Shaping a minibinder against the flagellar protein FliL

A tryptophan in a loop is the most distinctive residue of this site on FliL, a flagellar protein from Planctomycetota. The site also takes in several strands and a helical stretch rich in leucines and acidic side chains. The binder was a three-helix minibinder of 65 residues. Every structure and binding effect described here came from computation, and none from experiment.

Target sequence: MIDPYKTCCTIVLLAVLALSGCGGEEQVQLDDYLEELELDAPKESVTEVEIGSYRFSCAARHQNSSGRETEPVWVQVRFRLYAGAAHDDESAILAACERHRGMLDDAIITVFRKASIDELSDNRWAALRSKVIDTIRPLLGENRVRQIFFDDFQWEPI

Starting binder: SLQYYLEQLKQALGMTRRSFRRKVREFLDYLEEEIERKRDDPEGREQYEQLRNAYRRLKRRYFPD

Computed backbone of the complex, before any changes:
Amino acid sequence: MIDPYKTCCTIVLLAVLALSGCGGEEQVQLDDYLEELELDAPKESVTEVEIGSYRFSCAARHQNSSGRETEPVWVQVRFRLYAGAAHDDESAILAACERHRGMLDDAIITVFRKASIDELSDNRWAALRSKVIDTIRPLLGENRVRQIFFDDFQWEPI
Amino acid sequence: SLQYYLEQLKQALGMTRRSFRRKVREFLDYLEEEIERKRDDPEGREQYEQLRNAYRRLKRRYFPD
């Protein structure tokens, strides 16, 4: 499978060109794109449990394949973090957050302190979300956290 | 542009349901403007229908009533 981000960008570009030219195939492509997007859309059946709000600074670098050394860029990062879970798991997740508060927060921030600029600027934060979920599942329950969401995600150079 | 708003929706897949709905609202606002602009364009009729169908699909799904 090609990178989902690149696939979505390709579909978007073709849909734009299709709207300019021919309606038949182009209309189907736009509808297909939206249908695929909605498959991944946040579901009402998934309960969103707030884990915490975070604001911190870190030194980030480009994860550059060129081999050239890059200077770190100091950035401020902020976001709100949610666990996506079954409704029945909400109370257990909240209790685990309280029980492991400091360790949980430190683990999450550590993921970001190791992040590259490329990961921070990724459109869906795919690598960061994967690393965060791996870090929090041992503390919140391996089978309780189905996914994670970021709200109000911002990063900026200092 | 249409590309910009579709990229915004893609990003919102990593956000909460409330934030995703907000991005859908923004896209619907853009679609309303584009649909109105293309309403009287005879060469844009196919585009008009595609945008209108997308608008109705998303409106029905995320902002019923």

At the start, the binder's first helix ran past the target's Leu30, Tyr33, Leu37 and Trp125. Its Gly14 made a backbone hydrogen bond with the target's Phe150, the following loop and second helix met Asp151 and Glu48, and the third helix reached Glu38. Each trial was made from, and compared with, the best design so far, called the parent. Substitutions always refer to the binder, and the residues they touch belong to the target.

The first trial was Arg17→Tyr, in the second helix. The arginine lay against Pro42, Glu44 and Glu48, hydrogen-bonded to the backbone of Lys43 and Val46, and held Glu48 by both a salt bridge and a backbone hydrogen bond. The substitution was predicted to improve binding and was carried forward. Tyrosine rested on Pro42, Lys43 and Glu44, keeping only the backbone hydrogen bond to Glu48. A flat ring probably suited this proline-containing loop well enough to outweigh the lost polar bonds, which are often worth little when exposed to water.

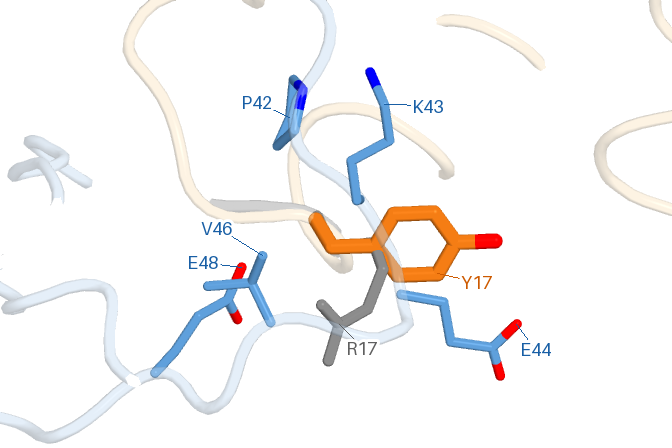
Arg17→Tyr beside Pro42, Lys43, Glu44, Val46 and Glu48, with the old side chain gray, the new one orange and target residues blue. Throughout, dashed lines are the polar contacts of just the one model drawn; the text follows the consensus of the predictions, so the two can differ.

Next came Arg18→Lys, where the arginine only grazed Glu48. This was predicted to be tolerated, and the parent stayed. Lysine grazed the same residue, so exchanging one long cation for another at the margin seemed to matter little.

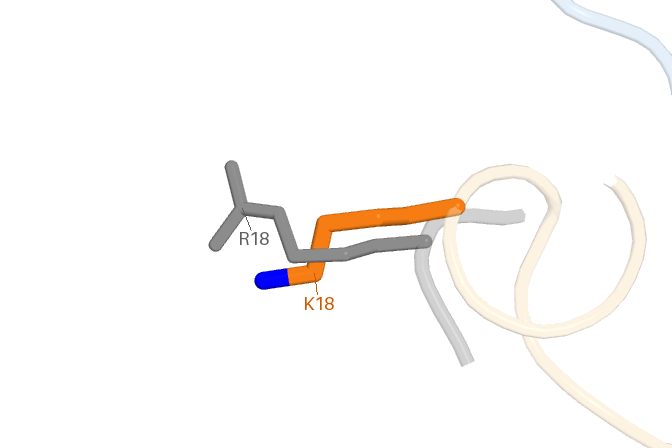
Arg18→Lys, with no target residue near enough to be drawn.

Gln11→Val replaced a first-helix residue that lay against Asn123 and Trp125. The variant scored level with the parent and was not adopted. Valine touched Asn123 but not the tryptophan, while the binder's Leu9 gained contact with Leu37. Either the changes offset each other or the glutamine had contributed little.

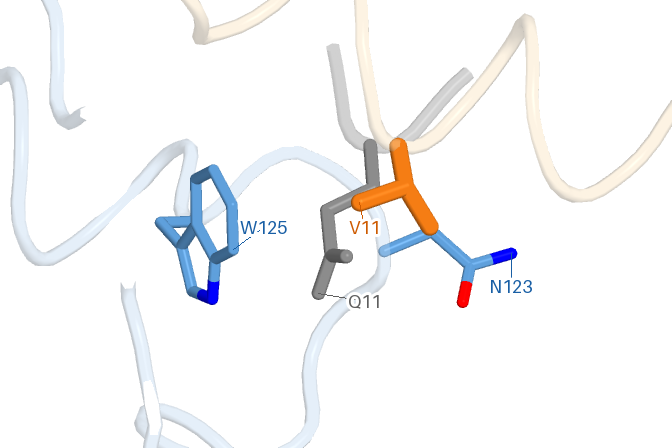
Gln11→Val near Asn123 and Trp125.

Met15→Ile altered the binder's loop where it rested on Trp125. Predicted binding was weaker, and methionine stayed. Isoleucine still touched the tryptophan, and Leu9 again reached Leu37, so the contacts did not explain the loss. An unbranched, flexible chain may simply fit the indole ring better.

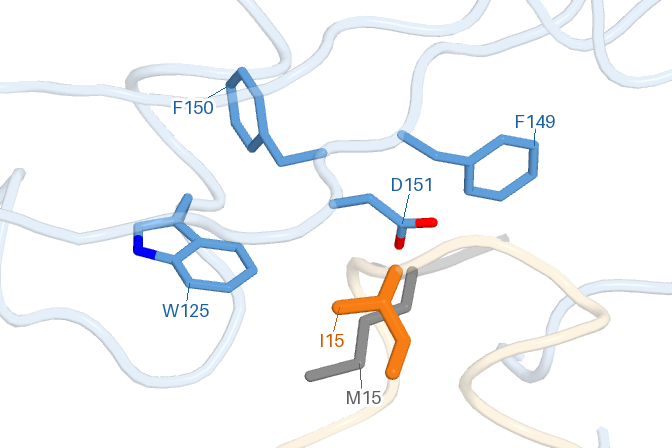
Met15→Ile among Trp125, Phe149, Phe150 and Asp151.

In Thr16→Tyr/Glu46→Trp, the threonine had nestled against Glu48, Tyr82 and Asp151, hydrogen-bonding to Asp151 through both backbone and side chain. The binder's Glu46, in the third helix, had no lasting contact with the target. The pair was predicted to be severely damaging and was dropped. The binder could no longer be placed reliably. A bulky ring in the threonine's snug polar position was the likelier cause, although the tryptophan could not be excluded.

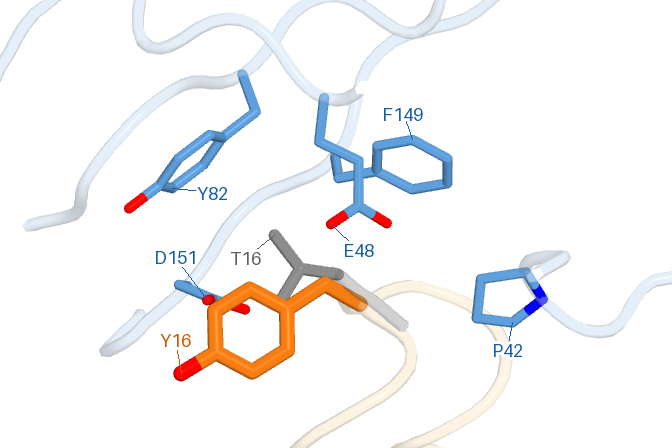
Thr16→Tyr, overlaid on the parent's pose, with Pro42, Glu48, Tyr82, Phe149 and Asp151.

Lys10→Met/Ser19→Met replaced a lysine that touched Asn123 and a serine that hydrogen-bonded to Asp151. The modelled interaction got much weaker, and the parent was kept. The binder shifted, with Met10 against Tyr33 and Glu36 and Met19 against Glu48, Tyr82, Phe149 and Asp151. Other contacts appeared, including Met15 with Phe149, but Gln11 left Asn123 and Leu13 left Ala41 and Arg124. Trading a small hydrogen-bonding group for a long nonpolar one may have forced the move, though the two substitutions were not separated.

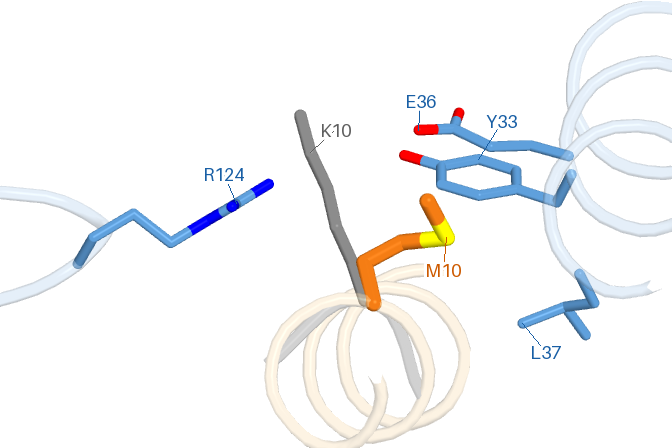
Lys10→Met, with the parent overlaid on the variant's pose, near Tyr33, Glu36, Leu37 and Arg124.

Thr16→Glu/Arg57→Lys combined a change at the threonine bonded to Asp151 with one at a third-helix arginine, which touched Glu35 and formed a salt bridge with Glu38. The variant scored far below the parent and was discarded. No dependable model of the complex emerged. Glutamate would have put a negative charge between Glu48 and Asp151, a plausible source of repulsion, while lysine at least kept the arginine's charge. The blame could not be assigned with certainty.

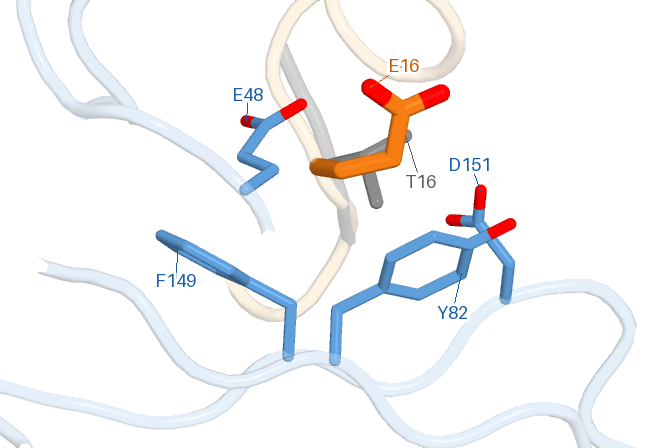
Thr16→Glu, overlaid on the parent's pose, with Glu48, Tyr82, Phe149 and Asp151.

Leu6→Met/Gln11→Arg changed the first helix where leucine met Leu30 and Tyr33 and glutamine met Asn123 and Trp125. Predicted binding was stronger, and this variant became the parent. Met6 kept both of the leucine's partners and added a backbone hydrogen bond to Tyr33, while Arg11 touched Asn123. Elsewhere, the binder's Leu2 reached Glu26, Leu9 reached Leu37 and Arg57 reached Leu34. The binder appeared to settle more fully along the target's helical stretch, but neither substitution could be credited alone.

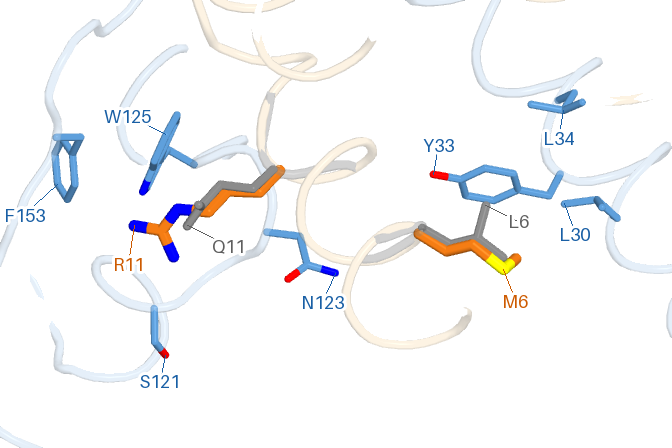
Leu6→Met/Gln11→Arg with Leu30, Tyr33, Leu34, Asn123, Trp125 and Phe153.

Met15→Leu/Arg61→Phe replaced the methionine on Trp125 and a third-helix arginine that only brushed Glu38. This was predicted to impair binding greatly, and neither substitution was kept. The binder took up a different pose, in which Leu15 still touched the tryptophan and Phe61 found no consistent partner. The result agreed with a preference for an unbranched chain at position 15, but losing a positive charge near an acidic surface may also have counted.

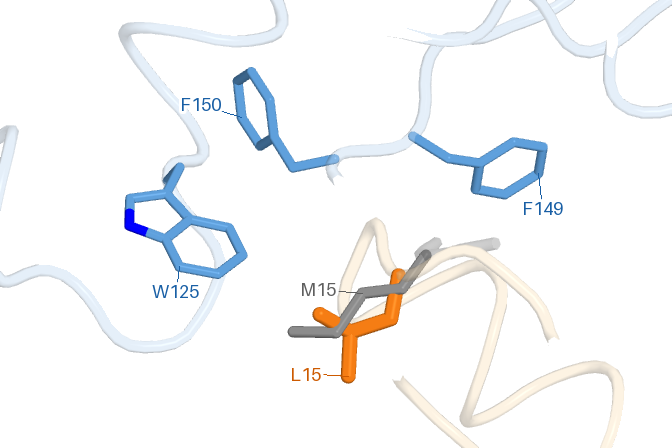
Met15→Leu, with the parent overlaid on the variant's pose, near Trp125, Phe149 and Phe150.

Phe20→Met/Arg61→Leu exchanged the same arginine along with a second-helix phenylalanine that covered Leu37, Ala41 and Pro42. Predicted binding was far weaker, so the parent stood. Met20 kept Leu37 and Pro42 but lost Ala41, and Leu61 lay against Glu38. The slimmer methionine probably filled the nonpolar patch less well, and leucine offered the glutamate no complementary charge. Their separate costs remained unknown.

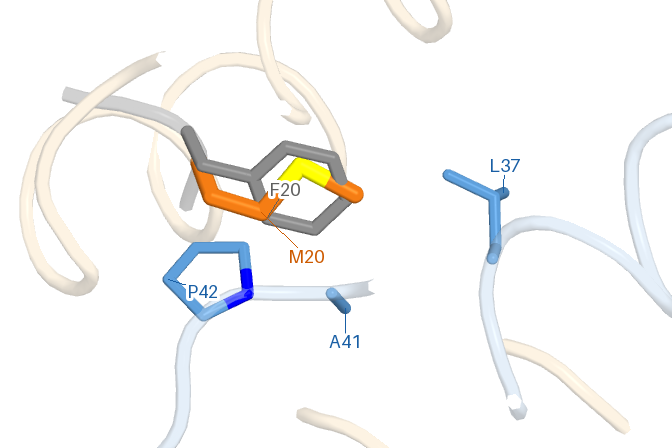
Phe20→Met against Leu37, Ala41 and Pro42.

Ala54→Val enlarged a third-helix residue in contact with Leu30. The variant scored below the parent and was set aside. Valine touched Leu34 instead, and the binder's Leu2 lost Glu26. The extra bulk may have nudged the helices out of a close fit.

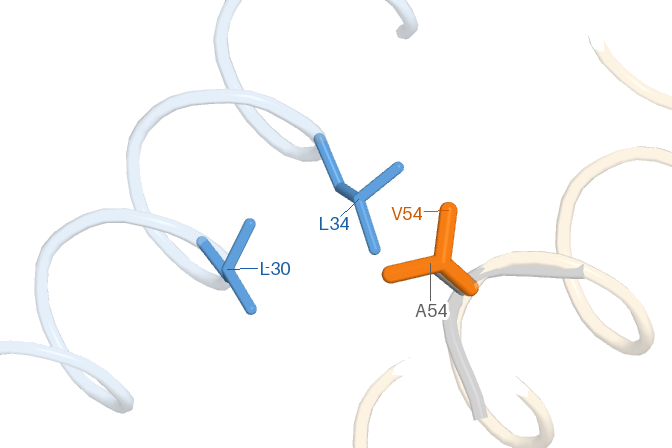
Ala54→Val beside Leu30 and Leu34.

Leu51→Arg placed a charge where the leucine had made only glancing contact with Leu30. The modelled interaction was essentially unchanged, and leucine was retained. Arginine formed a salt bridge with Glu26, while Leu2 lost its contact with that residue. An ion pair at the rim apparently brought no net gain.

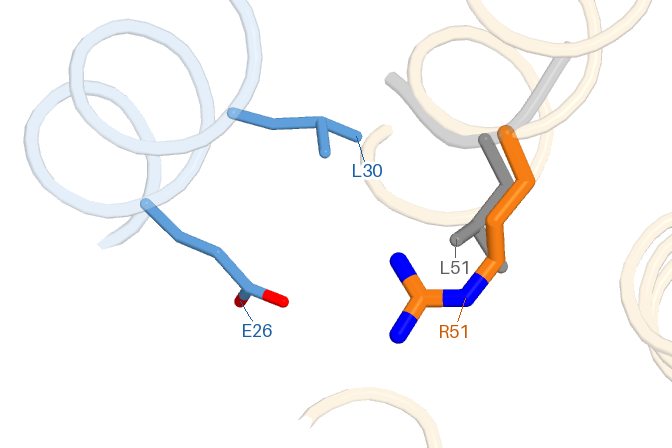
Leu51→Arg near Glu26 and Leu30.

In Met6→Ile/Arg57→Val, the methionine had touched Leu30 and Tyr33, with a backbone hydrogen bond to the latter, and the arginine had lain on Leu34 while pairing with Glu38. The combination was predicted to be damaging and was not carried forward. Ile6 kept only its side-chain contact with Tyr33, Val57 scarcely reached Glu38, and Leu2 lost Glu26. New contacts from Lys10 to Tyr33, Arg11 to the Phe153 backbone and Ala54 to Leu34 did not compensate. Both branched replacements probably lacked the reach of the originals.

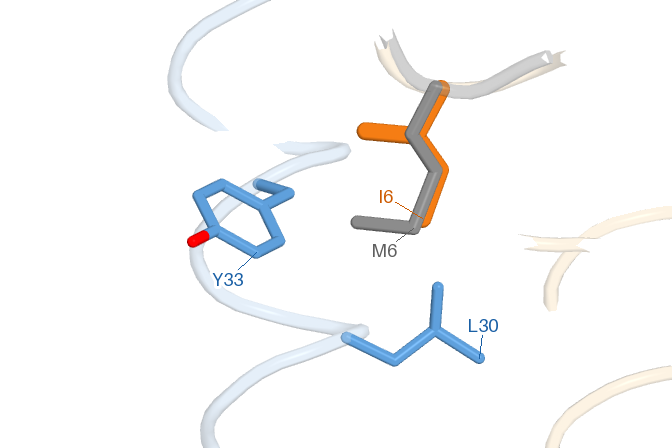
Met6→Ile with Leu30 and Tyr33.

Lys10→Arg/Leu13→Thr returned to the first helix. The lysine now only skimmed Tyr33, Leu37, Asn123 and Arg124, while the leucine lay against Leu37, Asp40, Ala41 and Arg124. The pair was predicted to be advantageous and became the new parent. Arg10 formed salt bridges with Glu36 and Asp40 and rested against Arg124. Thr13 kept Leu37, Asp40 and Ala41 and hydrogen-bonded to Arg124. Arg11 also bonded to the Phe153 backbone, though Leu2 lost Glu26. Together, the new residues seemed better matched to this partly charged surface, with threonine supplying both a methyl group and a hydroxyl.

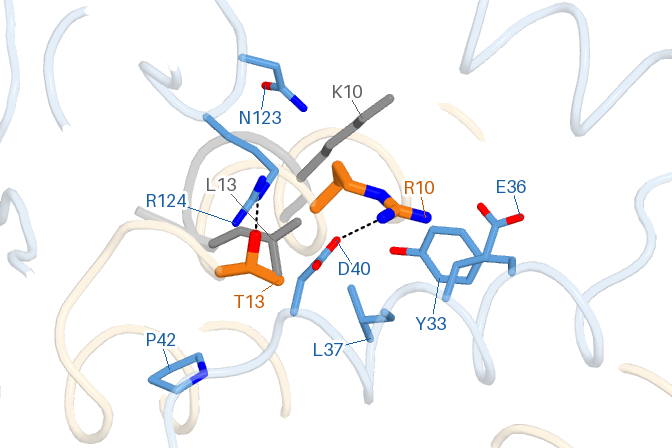
Lys10→Arg/Leu13→Thr among Tyr33, Glu36, Leu37, Asp40, Asn123 and Arg124.

Arg57→Glu/Arg61→Pro removed the arginine that engaged Leu34 and Glu38 and the one that lightly touched Glu38. The variant scored far below the parent and was rejected. Its position on the target could not be modelled with any assurance. Glutamate would be expected to repel Glu38 and proline to disturb the third helix, and either might have been enough.

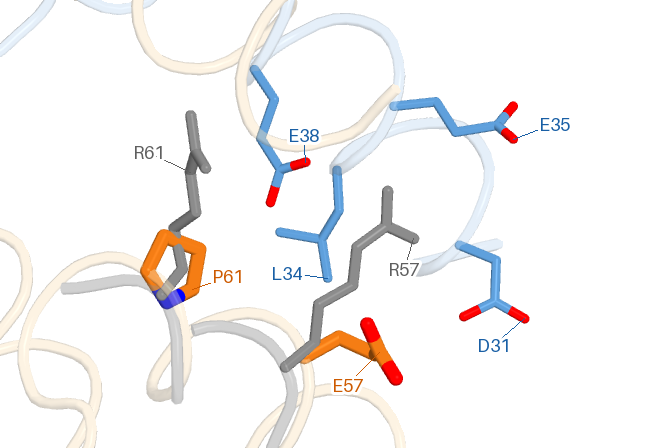
Arg57→Glu/Arg61→Pro, overlaid on the parent's pose, with Asp31, Leu34, Glu35 and Glu38.

Arg10→His changed the residue that bridged Glu36 and Asp40 and leaned on Arg124. The modelled interaction got weaker, and arginine stayed. Histidine still touched Arg124 and hydrogen-bonded to Asn123, but both salt bridges were gone. Being shorter and mostly uncharged, it was probably a poor partner for the acidic pair. This supported a real contribution from Arg10 without establishing that of Thr13.

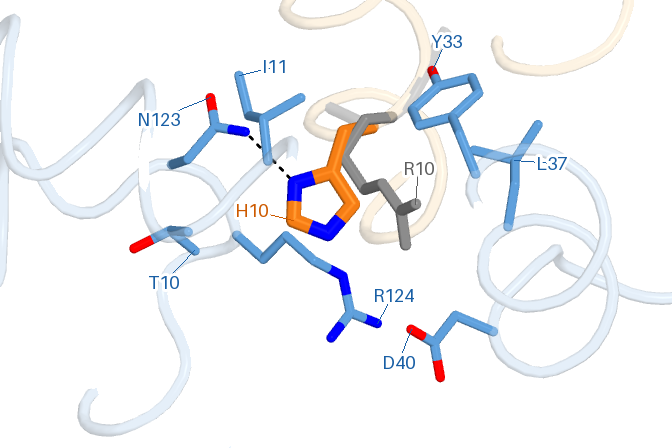
Arg10→His near Tyr33, Leu37, Asp40, Asn123 and Arg124.

The best design overall carried Leu6→Met/Lys10→Arg/Gln11→Arg/Leu13→Thr/Arg17→Tyr. Its predicted binding was far stronger than that of the starting binder, and its interface was modelled with confidence.

Final binder: SLQYYMEQLRRATGMTYRSFRRKVREFLDYLEEEIERKRDDPEGREQYEQLRNAYRRLKRRYFPD

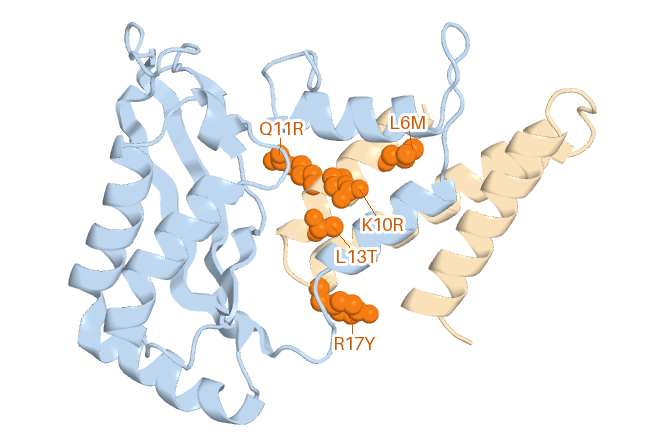
The whole final complex, with the target pale blue, the binder pale orange and side chains that differ from the start shown as orange spheres.

Against this site on FliL, the predictions favored a binder whose central loop stayed as it began, with Gly14 paired to the target's Phe150, an unbranched Met15 on Trp125, and small hydroxyl-bearing residues at 16 and 19 bonding to Asp151. They favored aromatic rings at binder positions 17 and 20, over the target's Pro42 loop and its Leu37–Ala41 patch. Along the target's helical stretch, they favored a flexible nonpolar chain at 6 for Leu30 and Tyr33, a small residue at 54, and arginines at 10 and 57 facing Glu36, Asp40 and Glu38. Thr13 and Arg11 belonged to successful pairs but were never tested alone, and the changes tried at 18 and 51 made little difference.

The predictions disfavored branched replacements at 15, more bulk at 54 and histidine at 10. On the less certain evidence of paired substitutions, they also argued against large or acidic residues beside the target's Asp151, a slimmer side chain at 20, and removing the positive charges at 57 and 61 that faced the target's acidic helix.